A binder to this site on bacterial ribosome-binding factor A had to meet two chemical demands at once. A loop offered backbone groups for hydrogen bonding, while the helices beside it presented hydrophobic and aromatic side chains bordered by polar and charged ones. The binder was a nanobody, numbered here sequentially rather than by an antibody scheme.

Target sequence: MSRDFSRTVRVADQIQRELALLIQNEIMDPRVGMVTLTGVEVTRDYAYAKVFYTTLGGDENIQLVEEGLKHAAGFLRSQLAGKIRLRVVPQLQFVYDESVERGMKLSRLIDEAVGKA

Starting nanobody: QVQLVESGGGSVQAGGSLRLSCAASGNVDSIYIMGWFRQGPGKEREGVASIMTRSGSTYYTDSVKGRFTISQDNAKNTIYLQMNSLKPEDTAMYFCAGALFYAKSTLHEAVYSYWGRGTQVTVSS

Backbone model:
């Protein structure tokens, strides 16, 4: 139980690090150029990995970023296979991390409310 | 969906020339890179040439530089591979491929989502 949880967390961390490098170094697509990975969750059977991300450009480009990542996912998975030690490399599902964007919006609203005298 | 259809393969003597064509149909606006790959007898499939459909930038594997030229006719949704000074080692099944995103490694087959059936090129000595 604790051993399986620890391995899953370590695999998720490795996937996050390797994907971040692959996206930075191998993807030239402007739709994904400003992506920051915020977390990875791997299923217990290692069949799927949810890859959470945010963008520096705010949410107006999310559809374009999602489309670009969707099309690159197979390539990224194939490159990841040479980097991690799993018999089956997880399929990648990219998920926008709304929690970072919501925190930034709330902070702006608070700043505006305080700044209006 | 995208459909890719190659033509122009055949047999030629060493030193000869051939021109391959690849017509794309369907949702062709989704294609960002078009490429040519080849697989010789007993060999792994390798990238030969690629073109970024919007900028026109081209890339070639070292063994074909100066002999092969990839080009596009956007009005016909077609790319071409002009093959000059052909050598017996160029003998292979040639495949057209289309990618749905921009990648740095434009000659890596994992970048490509759509593939044609291939056209045979045979160069005799």
């Amino acid at each position: 139980m604790s051993r399986d949880f620890s391995r899953t967390v370590r695999v998720a961390d490795q996937i996050q690090r390797e994907l971040a490098l692959l996206i930075q170094n191998e993807i030239m697509d402007p739709r994904v150029g400003m992506v920051t990975l915020t977390g990875v969750e791997v299923t217990r059977d290692y069949a799927y990995a949810k890859v959470f991300y945010t963008t520096l450009g705010g949410d107006e480009n999310i559809q374009l970023v999602e489309e670009g990542l969707k099309h690159a996912a197979g390539f990224l998975r194939s490159q990841l296979a040479g980097k991690i030690r799993l018999r089956v490399v997880p399929q990648l599902q990219f998920v926008y991390d709304e929690s970072v964007e919501r925190g930034m919006k709330l902070s702006r609203l608070i700043d505006e409310a305080v700044g209006k005298a | 969906q995208v459909q890719l259809v190659e033509s122009g393969g055949g047999s030629v003597q060493a030193g000869g020339s051939l021109r391959l064509s690849c017509a794309a149909s369907g949702n062709v606006d989704s294609i960002y890179i078009m490429g040519w790959f080849r697989q010789g007898p007993g060999k792994e499939r390798e990238g030969v040439a690629s073109i970024m459909t919007r900028s026109g930038s081209t890339y070639y594997t070292d063994s074909v530089k100066g002999r092969f030229t990839i080009s596009q006719d956007n009005a016909k949704n077609t790319i071409y591979l002009q093959m000059n000074s052909l050598k017996p080692e160029d003998t292979a099944m040639y495949f057209c491929a289309g990618a749905l995103f921009y990648a740095k490694s434009t000659l890596h087959e994992a970048v490509y989502s759509y593939w044609g059936r291939g056209t045979q090129v045979t160069v005799s000595s």

The nanobody engaged the site mostly through CDR3. Its Phe101 and Val111 met the hydrophobic surface, and its Tyr102 and Lys104 paired their backbones with the target's Glu26 to Asp29 stretch. All structures and binding effects described here came from computation, and only experiments could confirm them. Each round made one replacement in the reference, meaning the best design up to that point.

## Round 1: position 111

The CDR3 replacement p.Val111Phe ranked far worse than the starting design, which remained the reference. Valine had rested against the target's Phe75. The variant could not be placed reliably on the target, so its contacts were unknown, but a phenyl ring may have been too bulky for a space that suited a short, branched side chain.

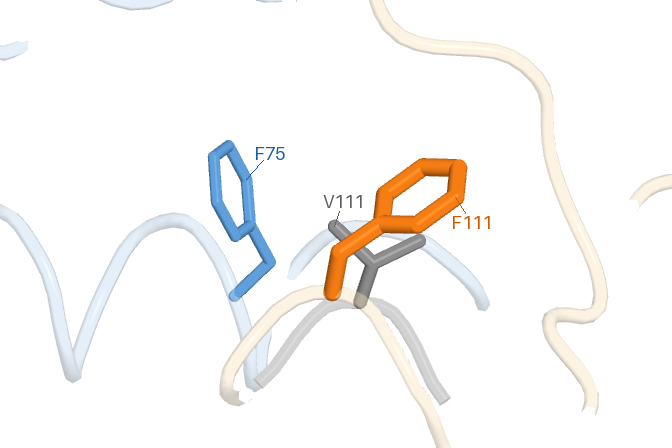
The binder's p.Val111Phe beside target Phe75, with the old side chain in gray, the new one in orange and the target in blue. Here and below, any dashes link polar atoms that lie close in one sampled model; only those that persist from model to model count as bonds in the text.

## Round 2: position 104

With p.Lys104His, predicted affinity was lower, and lysine was kept. It had formed a backbone hydrogen bond with target Glu26 and lain against both Glu26 and Met28. No dependable binding geometry emerged for histidine, whose shorter, stiffer side chain was perhaps unable to follow the same surface.

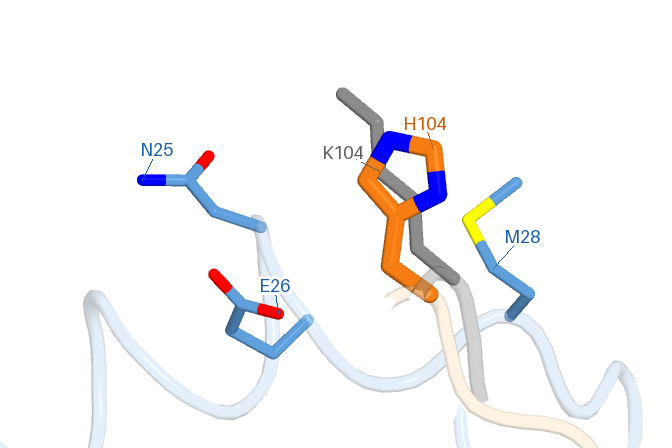
The binder's p.Lys104His with target Asn25, Glu26 and Met28.

## Round 3: position 101

Adding a hydroxyl through p.Phe101Tyr made the design rank far worse. In the reference, phenylalanine nestled among the target's Ile27, His71, Ala72 and Phe75. The tyrosine variant's placement was uncertain, but this largely nonpolar pocket plausibly lacked either room or a hydrogen-bond partner for the extra group.

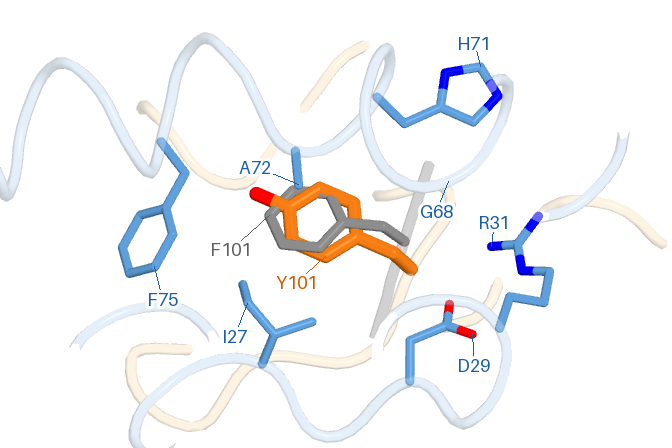
The binder's p.Phe101Tyr among target residues including Ile27, His71, Ala72 and Phe75.

## Round 4: position 101

Predicted affinity was far lower for p.Phe101Met, so phenylalanine stayed. Methionine offered a flexible hydrophobic chain in place of the ring that had touched target Ile27, His71, Ala72 and Phe75, and it yielded no trustworthy model of the complex. Hydrophobicity alone was apparently insufficient, suggesting that the ring's flat, rigid shape mattered.

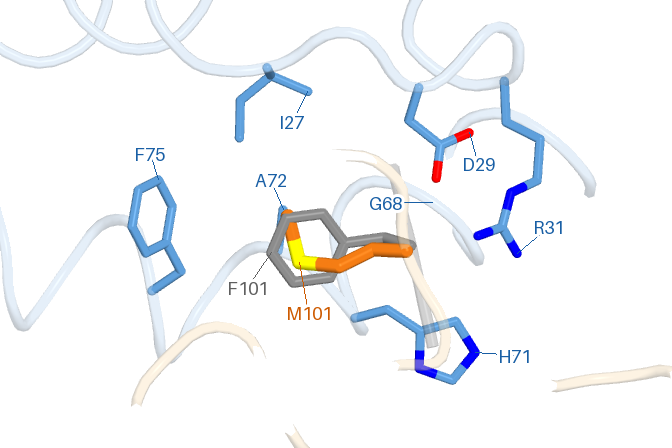
The binder's p.Phe101Met, with target Ile27, His71, Ala72 and Phe75 among the surrounding residues.

## Round 5: position 100

The CDR3 replacement p.Leu100Gly ranked better and became the reference. Glycine kept the backbone hydrogen bond to target Arg31 but gave up leucine's contact with target His71. Elsewhere, binder Tyr32 in CDR1 gained a hydrogen bond to Arg31, binder Tyr102 lost contact with target Pro30, and binder Ser105 lost its hydrogen bond to target Glu26. These exchanges did not clearly explain the gain; glycine may have relieved crowding or allowed a more comfortable backbone conformation.

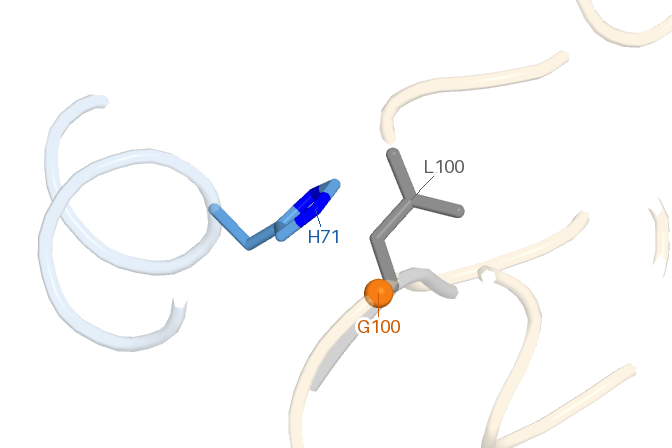
The binder's p.Leu100Gly next to target His71.

## Round 6: position 102

Predicted affinity was higher with p.Tyr102Ile, which was carried forward alongside Gly100. Like tyrosine, isoleucine hydrogen-bonded through its backbone to target Met28 and Asp29 and lay against both. The hydrogen bond from binder Tyr32 to target Arg31 disappeared. No new contact accounted for the improvement, although a compact, beta-branched residue may have favored the extended backbone suited to this pairing.

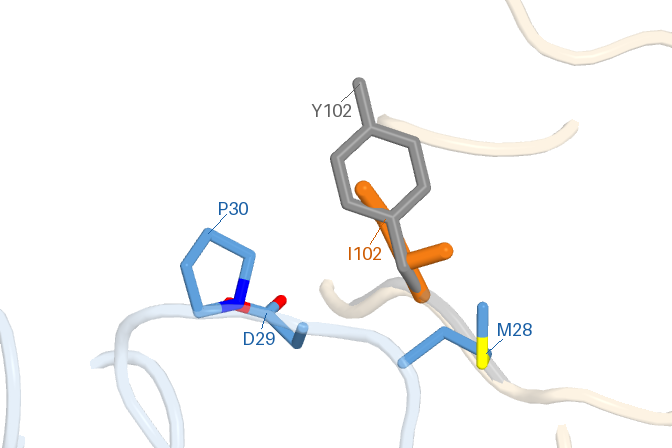
The binder's p.Tyr102Ile alongside target Met28, Asp29 and Pro30.

## Round 7: position 104

The p.Lys104Leu variant ranked far worse and was dropped. The backbone hydrogen bond with target Glu26 survived, but lysine's packing against Glu26 and Met28 did not. Leucine probably lacked the reach to cover that surface, and it also removed a positive charge from the neighborhood of an acidic residue.

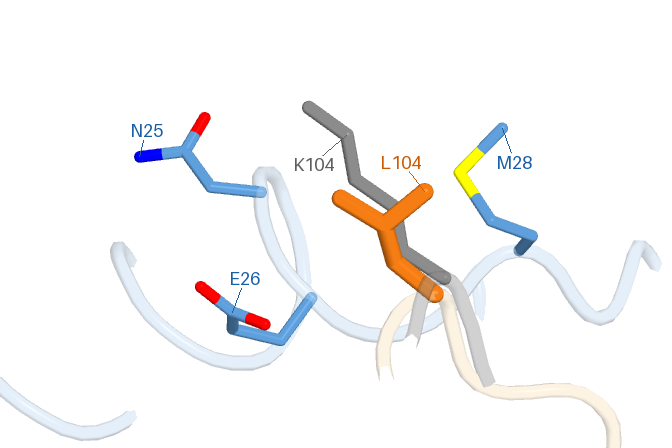
The binder's p.Lys104Leu near target Asn25, Glu26 and Met28.

## Round 8: position 102

Introducing p.Ile102Thr lowered predicted affinity, leaving the reference as it was. Threonine preserved the backbone bonds and packing with target Met28 and Asp29, and binder Met52 even gained a contact with Met28. Because threonine is also beta-branched, the decline suggested that isoleucine's larger nonpolar surface contributed something beyond backbone preference.

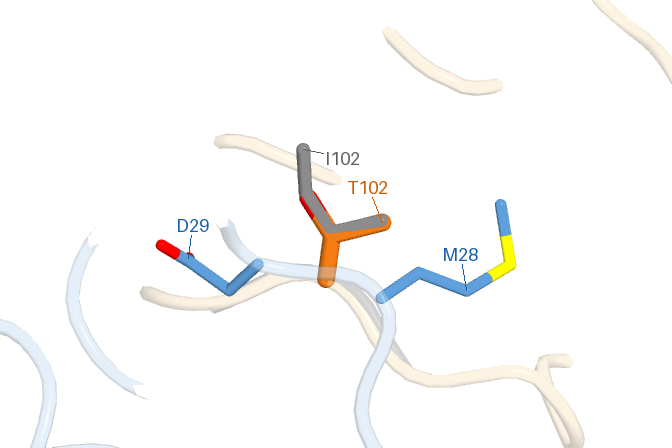
The binder's p.Ile102Thr beside target Met28 and Asp29.

## Round 9: position 101

The design carrying p.Phe101Glu ranked far worse than the reference. It lacked the ring that had sat among target Ile27, His71, Ala72 and Phe75, and no bound arrangement could be assigned with confidence. Burying a carboxylate there would likely have meant stripping away its water with little compensation.

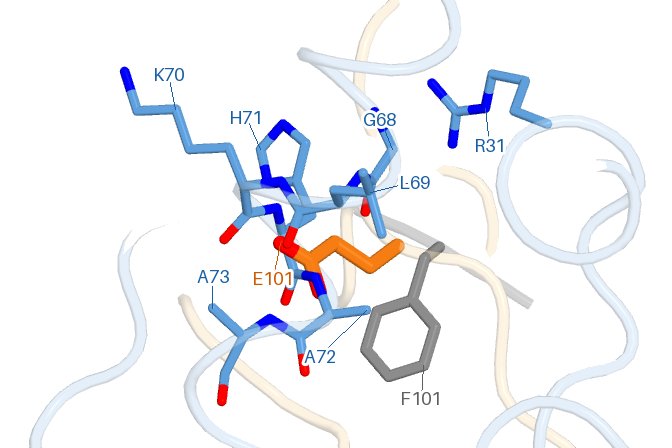
The binder's p.Phe101Glu, laid onto the earlier design's pose, with target Arg31 and Gly68 through Ala73.

## Round 10: position 102

For p.Ile102Phe, predicted affinity was far lower. Phenylalanine made the same backbone bonds and packing contacts with target Met28 and Asp29 as isoleucine, so the contacts left the drop unexplained. Taken with the earlier tyrosine, it suggested that an aromatic ring fitted this position less well than a compact aliphatic group.

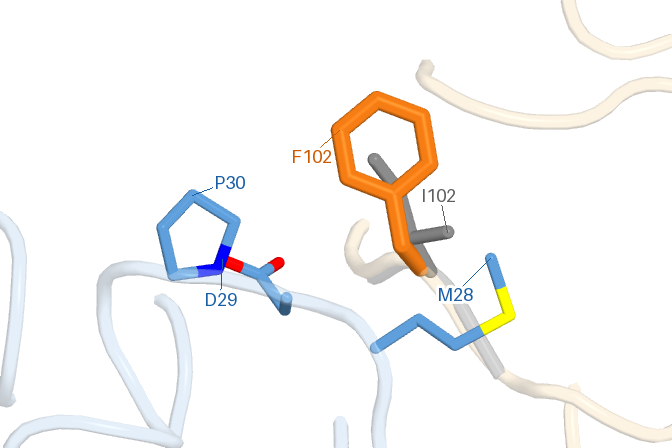
The binder's p.Ile102Phe with target Met28, Asp29 and Pro30.

## Round 11: position 102

The replacement p.Ile102Asn ranked far worse, and isoleucine was retained. Contacts with target Met28 and Asp29 again persisted, while binder Lys104 newly touched target Asn25 and hydrogen-bonded to its backbone. Asparagine is polar and lacks beta-branching, so it may have forfeited both of isoleucine's likely advantages, a cost the added contacts did not offset.

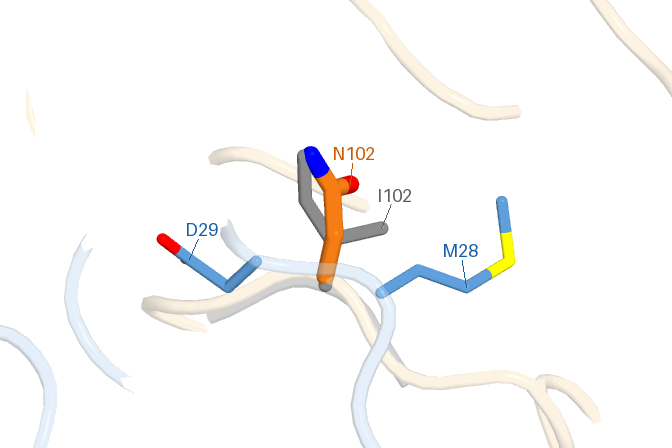
The binder's p.Ile102Asn next to target Met28 and Asp29.

## Round 12: position 105

Removing a CDR3 side chain with p.Ser105Gly gave far lower predicted affinity, and the variant was discarded. Serine had only grazed target Glu26; glycine had no persistent target contact, although binder Ala103 now met target Phe75. Such small contact changes did not explain so large a loss. Extra flexibility may have made the loop harder to hold in its binding shape.

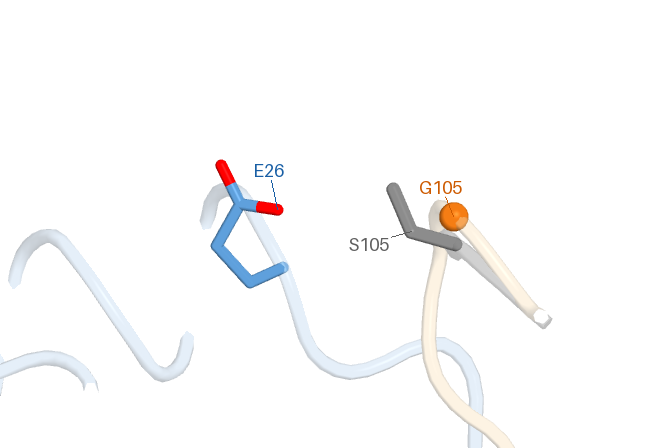
The binder's p.Ser105Gly near target Glu26.

## Round 13: position 100

With p.Gly100Lys, the design ranked worse than the reference. Lysine kept the backbone hydrogen bond to target Arg31 and restored packing against target His71, while binder Ser105 regained its hydrogen bond to target Glu26. This resembled the earlier leucine arrangement, supporting the inference that a side chain here cost more in crowding or strain than its contacts returned.

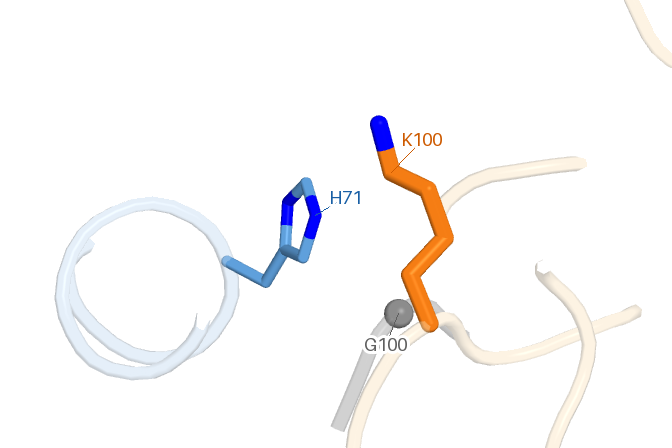
The binder's p.Gly100Lys beside target His71.

## Round 14: position 100

Predicted affinity fell sharply with p.Gly100Asp, so glycine remained. Aspartate retained the backbone bond to target Arg31 and both touched and hydrogen-bonded to target His71, but binder Tyr32 lost its packing against Arg31. That loss, or the cost of partly burying a negative charge, may have added to the penalty for having a side chain here.

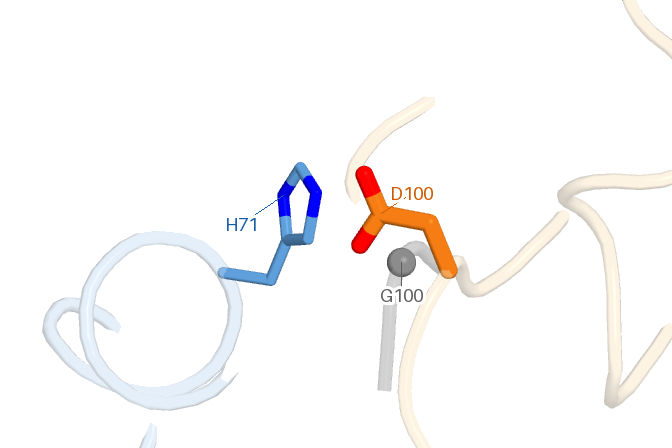
The binder's p.Gly100Asp with target His71.

## Round 15: position 105

The p.Ser105Arg variant ranked better and took over as the reference. Where serine had scarcely reached target Glu26, arginine formed a salt bridge with it and also hydrogen-bonded to target Gln79. Its length and broad, positively charged guanidinium group appeared well suited to linking these polar residues.

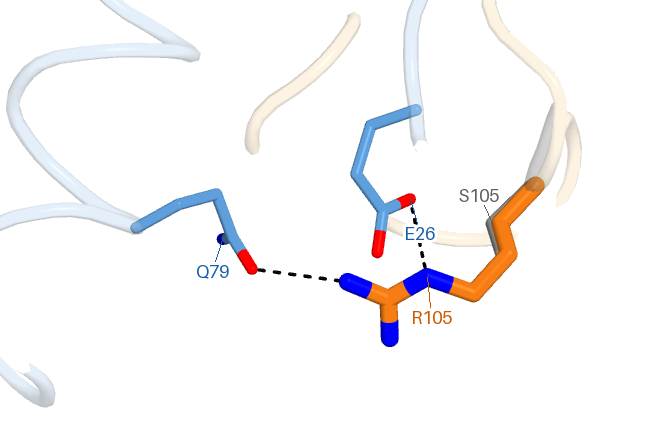
The binder's p.Ser105Arg with target Glu26 and Gln79.

## Round 16: position 105

The charge-preserving p.Arg105Lys had lower predicted affinity, and arginine was kept. Lysine lay against target Glu26 and maintained the salt bridge, but the hydrogen bond to target Gln79 was gone. Positive charge therefore seemed to be only part of arginine's contribution, with its ability to engage both partners probably mattering too.

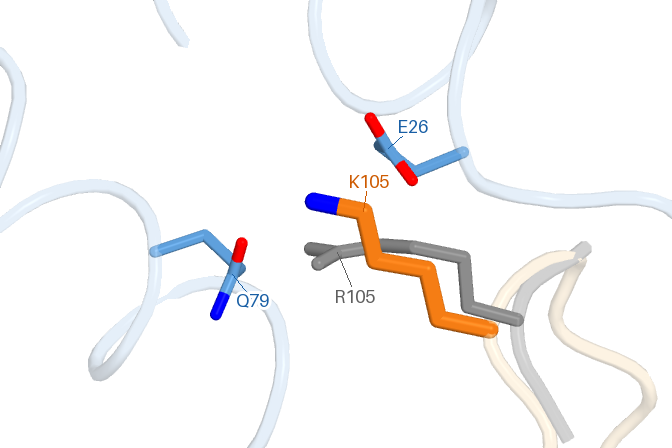
The binder's p.Arg105Lys alongside target Glu26 and Gln79.

## The resulting design

The best design combined p.Leu100Gly, p.Tyr102Ile and p.Ser105Arg. It ranked far better than the starting nanobody, and its interface was predicted with moderate confidence.

Final nanobody: QVQLVESGGGSVQAGGSLRLSCAASGNVDSIYIMGWFRQGPGKEREGVASIMTRSGSTYYTDSVKGRFTISQDNAKNTIYLQMNSLKPEDTAMYFCAGAGFIAKRTLHEAVYSYWGRGTQVTVSS

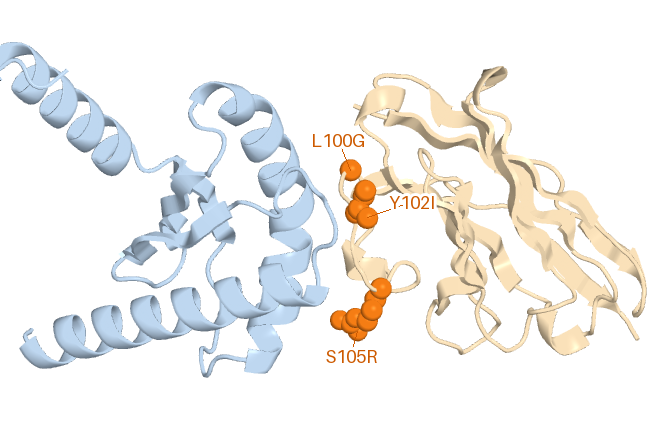
The whole final complex, with the target in pale blue, the binder in pale orange and the side chains that differ from the start as orange spheres.

The predictions favored a CDR3 that paired its backbone with target Glu26, Met28 and Asp29 while anchoring Phe101 among target Ile27, His71, Ala72 and Phe75. That anchor did best as an unmodified phenyl ring, with tyrosine, methionine and glutamate all ranking far worse. The binder's small Ala110 and Val111 also covered target Phe75, and a bulky ring at 111 was strongly disfavored. From CDR1, Tyr32 rested against target Arg31.

Around the anchor, the predictions preferred glycine at binder position 100, compact hydrophobic isoleucine at 102, long cationic lysine at 104, and arginine at 105 to reach both Glu26 and Gln79 on the target. Among the residues tried, they argued against side chains at 100, aromatic or polar groups at 102, shorter substitutes at 104 and glycine at 105. Extra contacts alone were a poor guide: predicted affinity seemed to depend more on matching each side chain's shape and polarity to its own part of the site.